Fitting a minibinder to a Brachyspira cyclophilin-like domain

A protein surface that mixes greasy side chains with charged and polar ones sets a binder two tasks at once: covering the nonpolar parts, and replacing the hydrogen bonds that polar groups lose as water leaves. The strands and loops of this site, on a cyclophilin-like domain-containing protein from Brachyspira, posed that problem for a helical minibinder of 68 residues.

Target sequence: MRFILTFMLFLINCNAFGDNMQNIIITIKNKKYEAILYDNSTTKELIKKFPITITMSDLNGNEKYYNFSKSFSTSSENVANINKGDIMLFGDNCLVIFYKSFSTRYRYTKLGYIKNLEDLENSLGKGDISITFEIEY

Starting binder: MTEEEREQTKQDQSEAEYLLEKYKENPEGQPESAKRKAKRLVRKLAKLPPEAIDEGFKFGDFNDLMNS

Backbone model:
Amino acid sequence: MRFILTFMLFLINCNAFGDNMQNIIITIKNKKYEAILYDNSTTKELIKKFPITITMSDLNGNEKYYNFSKSFSTSSENVANINKGDIMLFGDNCLVIFYKSFSTRYRYTKLGYIKNLEDLENSLGKGDISITFEIEY
Amino acid sequence: MTEEEREQTKQDQSEAEYLLEKYKENPEGQPESAKRKAKRLVRKLAKLPPEAIDEGFKFGDFNDLMNS
């Protein structure tokens, strides 16, 4: 009991109260991918829009992106490395899903990642793709 | 303008700015399709009345891309 309470205090000291990752489902065509969103002000704002279906565009053969019309709060940082399956915000309104790993000089707000990467690139395809985001209950 | 048209205009501005930022970081590495999309968006936005364009959106920032 006492040890568990101490561990929770350390987690709280790193972030505000209610710092929990959120499980979501990303549906691409008919395939469902489990993903995790970190608990930050940006992702709290983003999940309020769920469920959403958006058409994402391809860029550089390594990402799908979508520009919202409204801005989110941000915590932009030099991420240095992108991992396949990473979910990030560029600027204050551009949602990005990466499907390749590479180094970058761009700044992003980290949002989360796709847990199971199997067949992800094939599911996303080369062009525009309709993607549904929803909270996993 | 309808609310849907305002929404699309804001999205078009944001997408153009995103593609501009990618172009500025690595102009020679941007695919022609990405450059064409950015040019198409800028031309579309330039046809709208000035009041439809956000004050923060600067057409002049696109000059190098438009001439590429």

All structures and outcomes here were computed from a model, and none was verified by measurement.

At the start, the binder's first helix made most of the contacts, running from target S69 past Y65, L59 and F90 to Y106. In each round, a script made substitutions in the reference, meaning the best design up to that point. Substitutions were carried forward only when the variant became the new reference.

Round 1 combined E21A and Q30F. Binder E21, in the first helix, lay against target F90, while Q30, in a loop, grazed target L59 and N60. Against the starting reference, predicted binding was better. A21 kept F90 and added target Y106, including a backbone hydrogen bond, and F30 settled onto L59. Removing a charge beside an aromatic ring and covering a leucine could each have helped. Both substitutions entered the new reference.

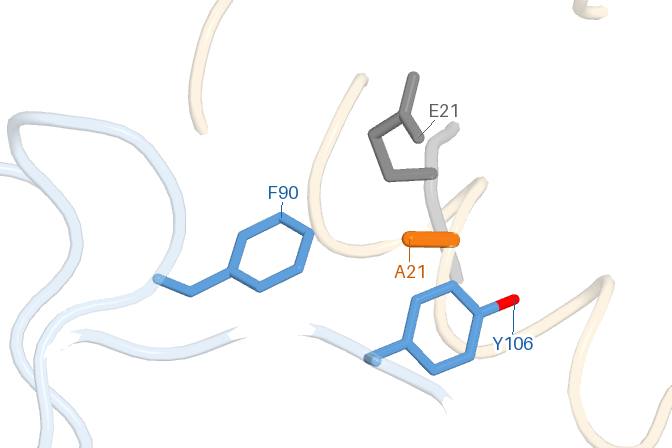
E21A beside target F90 and Y106, with the old side chain gray, the new one orange and target residues blue. Each close-up shows one of several predicted models, with close polar atoms joined by dashes; the text counts only contacts that most of the models share.

Round 2 altered the binder by Y18W. This tyrosine of the first helix sat among target L59, Y65, F90 and C94 and hydrogen-bonded to E63. The predicted grip was greatly loosened. The model could not place the variant reliably, perhaps because the larger indole did not fit the tyrosine's space.

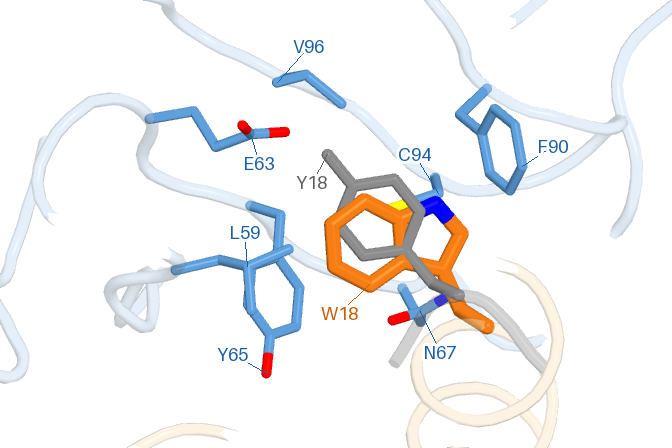
Y18W among target L59, E63, Y65, F90 and C94.

Round 3 paired Y18F, which removed the hydroxyl bonded to target E63, with A21S, at the alanine touching target F90 and Y106. This yielded a binder expected to grip far less firmly than the reference. F18 kept the ring's nonpolar neighbors but lost the bond to E63, and S21 lost Y106. Leaving a sheltered carboxylate short of a partner was plausibly costly, although the serine may have shared the blame.

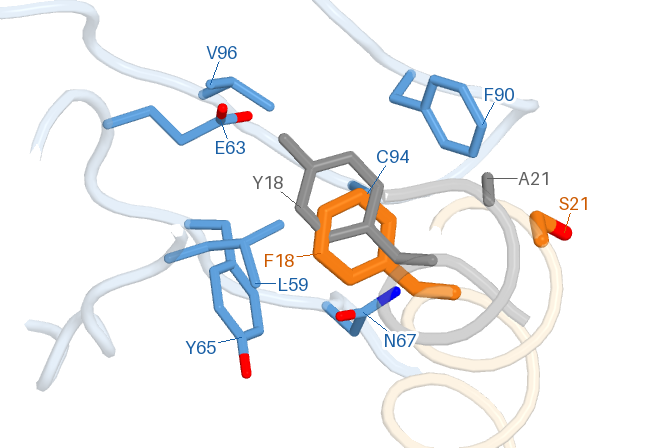
Y18F and A21S with target L59, E63, Y65, F90 and C94.

Round 4 made L19K, at a leucine that rested on target L59. Relative to the reference, modelled binding was far worse. K19 hydrogen-bonded to target Y65 but gave up L59, and bonds to target Y66, Y108 and S57 disappeared elsewhere. A charged side chain was probably poor cover for this nonpolar spot.

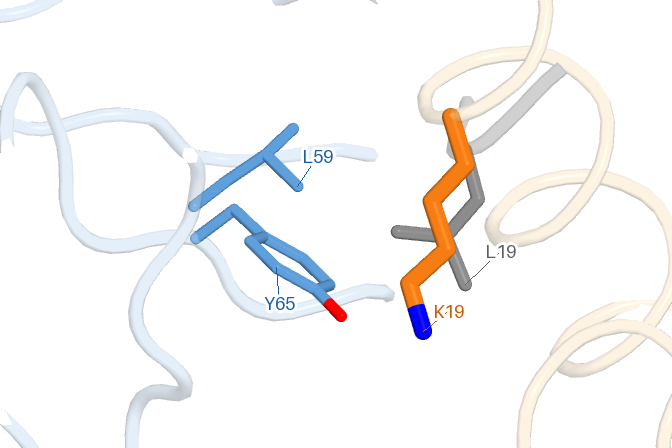
L19K beside target L59 and Y65.

Round 5 introduced E15D and L19M. Binder E15 lay against target Y65 and hydrogen-bonded to it, while L19 touched target L59. The computed grip became much looser. D15 bonded to both Y65 and target S57, and M19 kept L59, but the binder shifted and its Q11 lost the bond to target Y66. The shorter acid may have drawn the helix out of position, though neither substitution was tested alone.

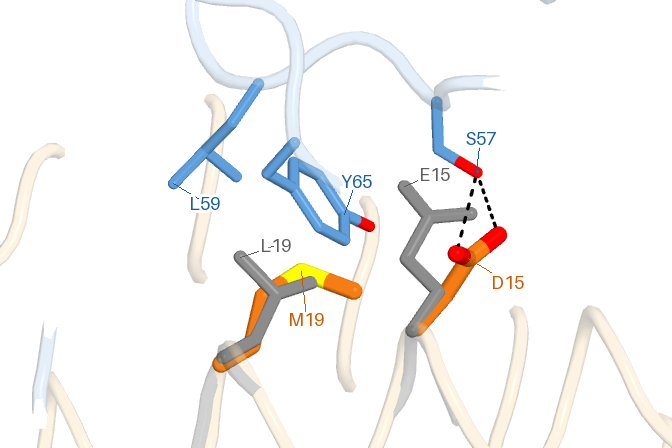
E15D and L19M near target S57, L59 and Y65, with the old binder laid onto the new pose.

Round 6 made K10Y, early in the first helix, where the lysine only brushed target S69. The resulting binder was predicted to hold far more firmly than the reference. Y10 lay against target S69, K70 and N93 and hydrogen-bonded to D92. The ring likely offered a broad, rigid surface with a polar tip, and removing a positive charge near K70 may also have helped. The new reference carried K10Y along with E21A and Q30F.

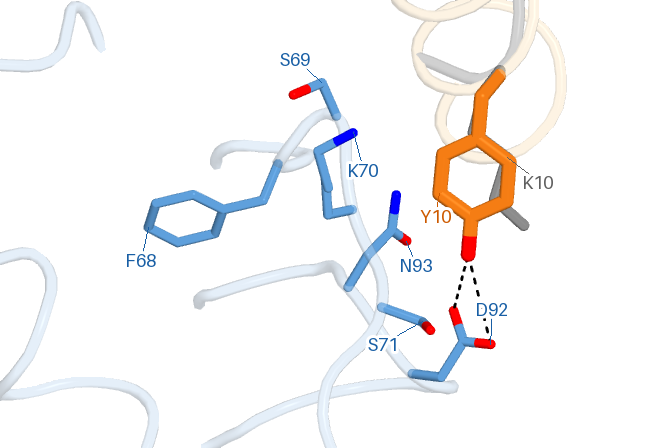
K10Y with target S69, K70, D92 and N93.

Round 7 placed D64P in the binder's third helix, where the aspartate had no lasting contact with the target. Predicted binding was about equivalent to that of the reference. The proline made no steady contact either. Proline often disrupts helices, but any disturbance here apparently mattered little to the interface. The substitution was not kept.

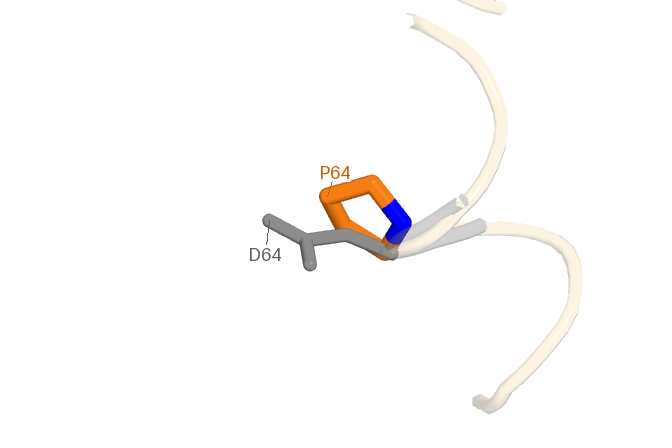
D64P in the binder, with no target residue near enough to draw.

Round 8 changed the binder by Q11M and A34E. Q11 hydrogen-bonded to target Y66 and the backbone of N67 and touched F68 and S69, while A34, in the second helix, skimmed target L59. The modelled grip was loosened. M11 retained only S69, and E34 leaned on L59. Methionine cannot reproduce an amide's hydrogen bonds, a loss that may have outweighed the contacts binder Y18 gained with target V96 and Y108. The new charge beside L59 was another possible cost.

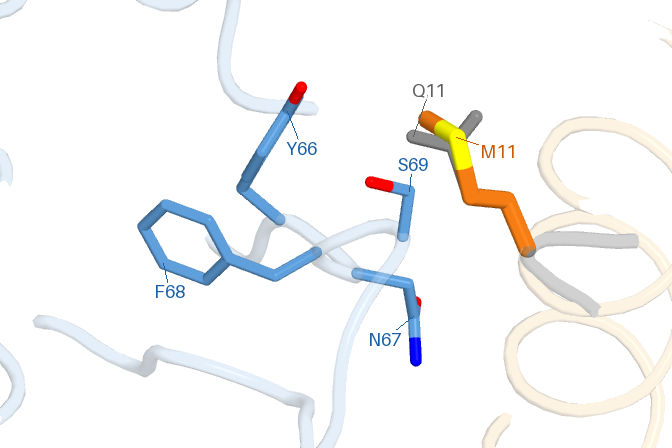
Q11M beside target Y66, N67, F68 and S69.

Round 9 brought together S14L and P31H. Binder S14 hydrogen-bonded to target N67 and N93, and the loop residue P31 touched target N60. The pair yielded a binder expected to grip about as firmly as the reference. L14 rested against N67 without the serine's bonds, and H31 kept N60. Binder Q11 lost its hydrogen bonds, while new ones formed farther along the helix, to target Y106 and R107. Gains and losses may have cancelled, and the reference stayed unchanged.

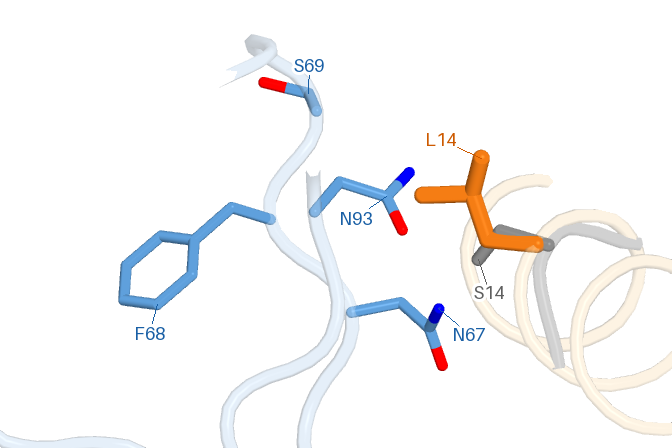
S14L near target N67 and N93, with the old binder laid onto the new pose.

Round 10 made E25A, at a glutamate of the first helix that hydrogen-bonded to target T104 and lay against Y106. Compared with the reference, computed binding was far worse. Alanine still touched Y106 but lost T104, and binder P31 came away from target N60. The long polar side chain had probably tethered this end of the helix to the target's loop.

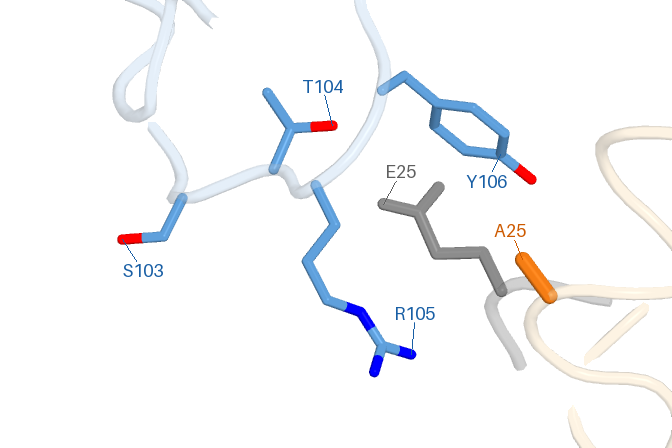
E25A beside target S103, T104, R105 and Y106.

Round 11 altered the binder by K22Q. The lysine lay across target L59, formed a salt bridge with E63 and hydrogen-bonded to Y108. The predicted grip weakened sharply. Glutamine preserved the L59 and Y108 contacts but not the salt bridge, and binder Q11 lost its bond to target Y66. With so much else retained, the result suggested that the positive charge itself mattered.

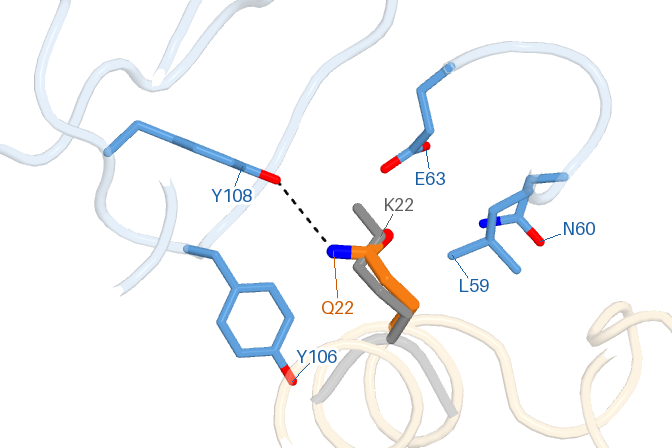
K22Q with target L59, E63, Y106 and Y108.

Round 12 combined L19Y and K22R. Binder L19 touched target L59 and Y65, and K22 was the charged partner of target E63. These substitutions gave a binder predicted to hold far less firmly than the reference. No trustworthy bound arrangement emerged. Arginine conserved the charge, so crowding around L59 was a plausible cause, but it could not be assigned to either larger side chain.

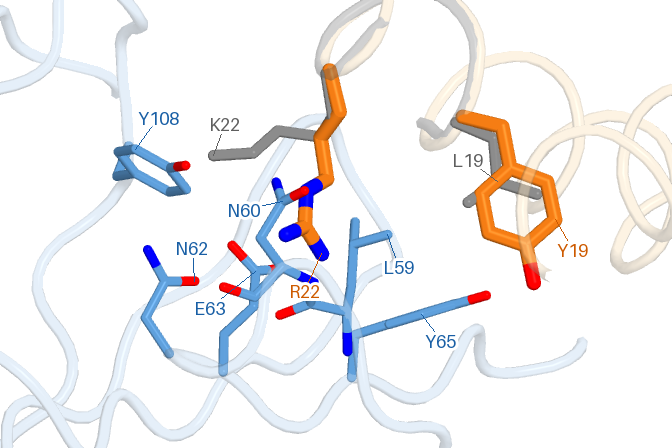
K22R and L19Y near target L59, E63, Y65 and Y108, with the variant laid onto the earlier design's pose.

Round 13 made Q11L and K37R. Binder Q11 bonded to target Y66 and N67, and K37, in the second helix, bonded to target S57. Against the reference, predicted binding was much worse. L11 touched target N67 and S69 without hydrogen bonding, and R37 left S57 and merely grazed target Y65. Either loss of polar contact could have contributed.

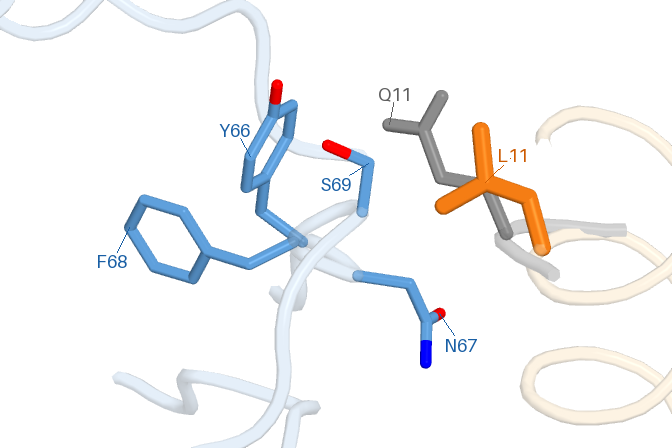
Q11L beside target Y66, N67, F68 and S69.

Round 14 introduced Q11Y and P31R, replacing the glutamine that lay along target Y66 to S69 and the proline on target N60. The modelled grip was greatly loosened. R31 kept N60, but Y11 scarcely reached Y66, the binder shifted, and its S14 lost the bond to target N93. The ring may have been too bulky for the glutamine's place, although an effect of the arginine could not be excluded.

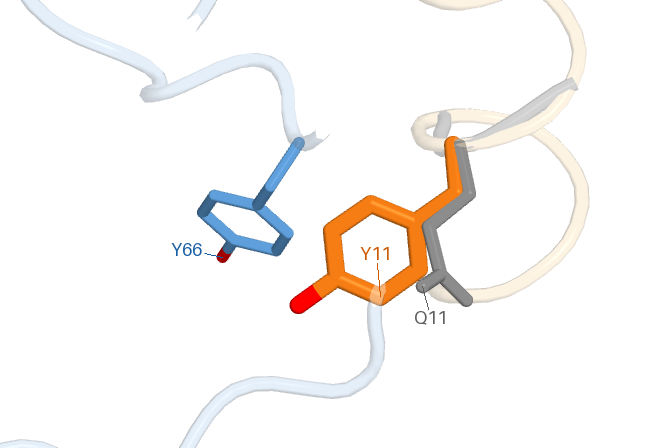
Q11Y near target Y66, with the old binder laid onto the new pose.

Round 15 made E15W, at the glutamate that both touched and hydrogen-bonded to target Y65. It yielded a binder expected to grip much less firmly than the reference. Its placement was too uncertain for contacts to be read. Presumably, a bulky indole was a poor substitute for a flexible hydrogen-bond acceptor.

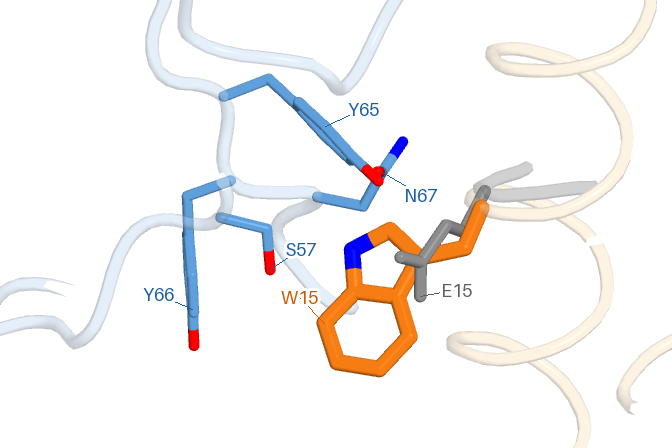
E15W with target S57, Y65, Y66 and N67.

Round 16 paired Y10F with A21E. Binder Y10 bonded to target D92 through its hydroxyl, and A21 sat against target F90 and Y106. Computed binding was far worse than that of the reference. The model found no dependable position for the variant. The missing hydroxyl and the restored charge beside F90 were both plausible causes, and this round could not separate them.

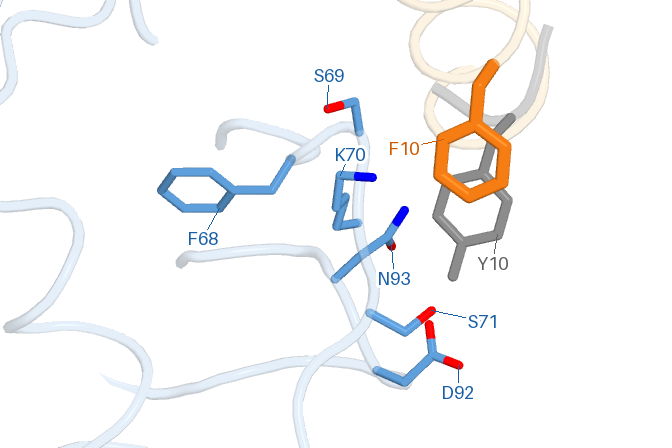
Y10F with target S69, K70, D92 and N93.

Round 17 changed the binder by Q11F alone, removing the amide that bonded to target Y66 and the N67 backbone. The predicted grip became far looser, and the bound geometry was uncertain. Taken with the methionine, leucine and tyrosine variants, this suggested that the position suited a slender side chain able to hydrogen-bond to the target's strand.

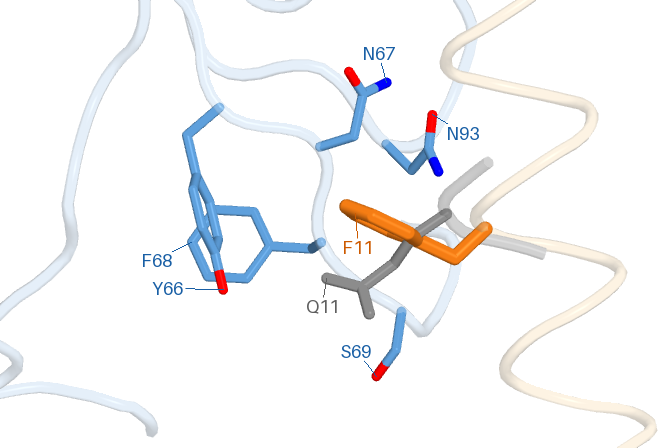
Q11F among target Y66, N67, F68, S69 and N93.

Round 18 applied Y18W to the reference that now carried Y10. Binder Y18 still nestled among target L59, Y65, F90 and C94 and bonded to E63. The resulting binder was predicted to grip far less firmly. Again it could not be placed reliably, so the added contacts at position 10 apparently did not compensate for tryptophan here.

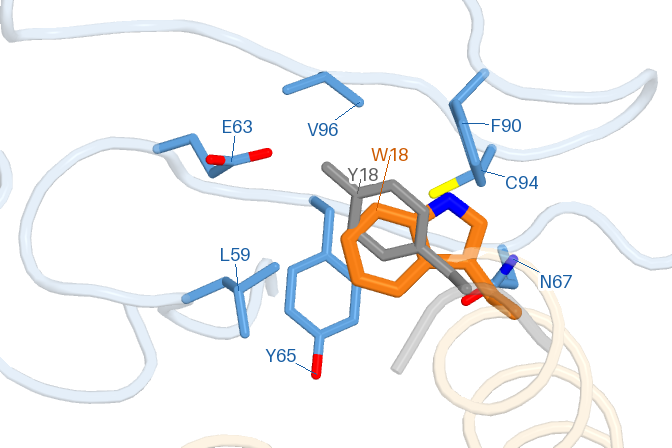
Y18W with target L59, E63, Y65, F90 and C94.

Round 19 made Y18V, putting a small branched side chain in place of the ring that touched those same target residues. Against the reference, modelled binding was far worse, and no convincing complex emerged. Valine was probably too short to fill the space, and it had no hydroxyl to offer target E63.

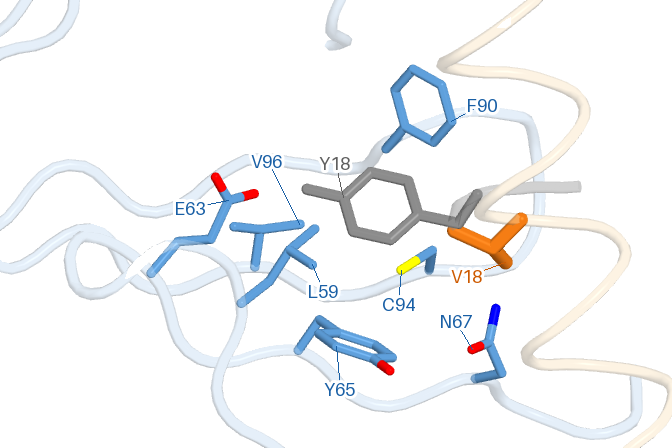
Y18V among target L59, E63, Y65, F90 and C94.

The best design overall was the one from round 6, carrying K10Y, E21A and Q30F. It was predicted to bind far better than the starting binder, with a confidently modelled interface.

Final binder: MTEEEREQTYQDQSEAEYLLAKYKENPEGFPESAKRKAKRLVRKLAKLPPEAIDEGFKFGDFNDLMNS

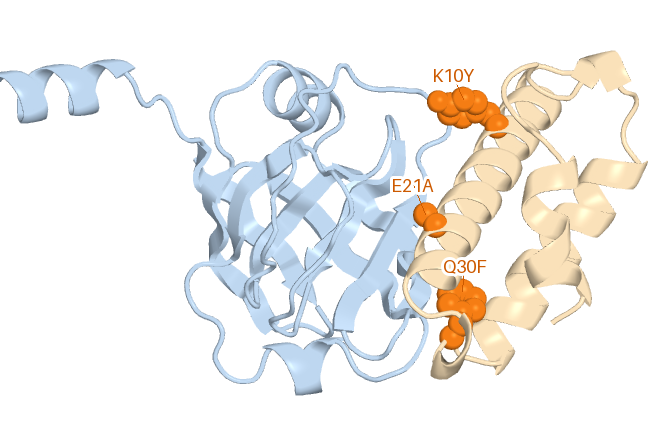
The whole final complex, with the target pale blue, the binder pale orange and side chains that differ from the start as orange spheres.

The predictions favored a helix that combined nonpolar cover with well-placed polar groups. At its center, binder Y18 filled the space among target L59, Y65, F90 and C94, while its hydroxyl and the charge of binder K22 both engaged target E63. Around them, the favored design had nonpolar L19 and F30 over target L59 and a small A21 against target F90 and Y106, although A21 and F30 earned their place only as a pair.

Farther out, the predictions favored a tyrosine at binder position 10 reaching target D92, a glutamine at 11 bonding to target Y66 and N67, and glutamates at 15 and 25 reaching target Y65 and T104. Substitutions at binder positions 14 and 31 together, or at 64, were tolerated without gain. The changes to avoid, by these predictions, were resizing Y18, putting rings at positions 11 or 15, placing lysine at 19, and removing the charge of K22 or the polar reach of E25.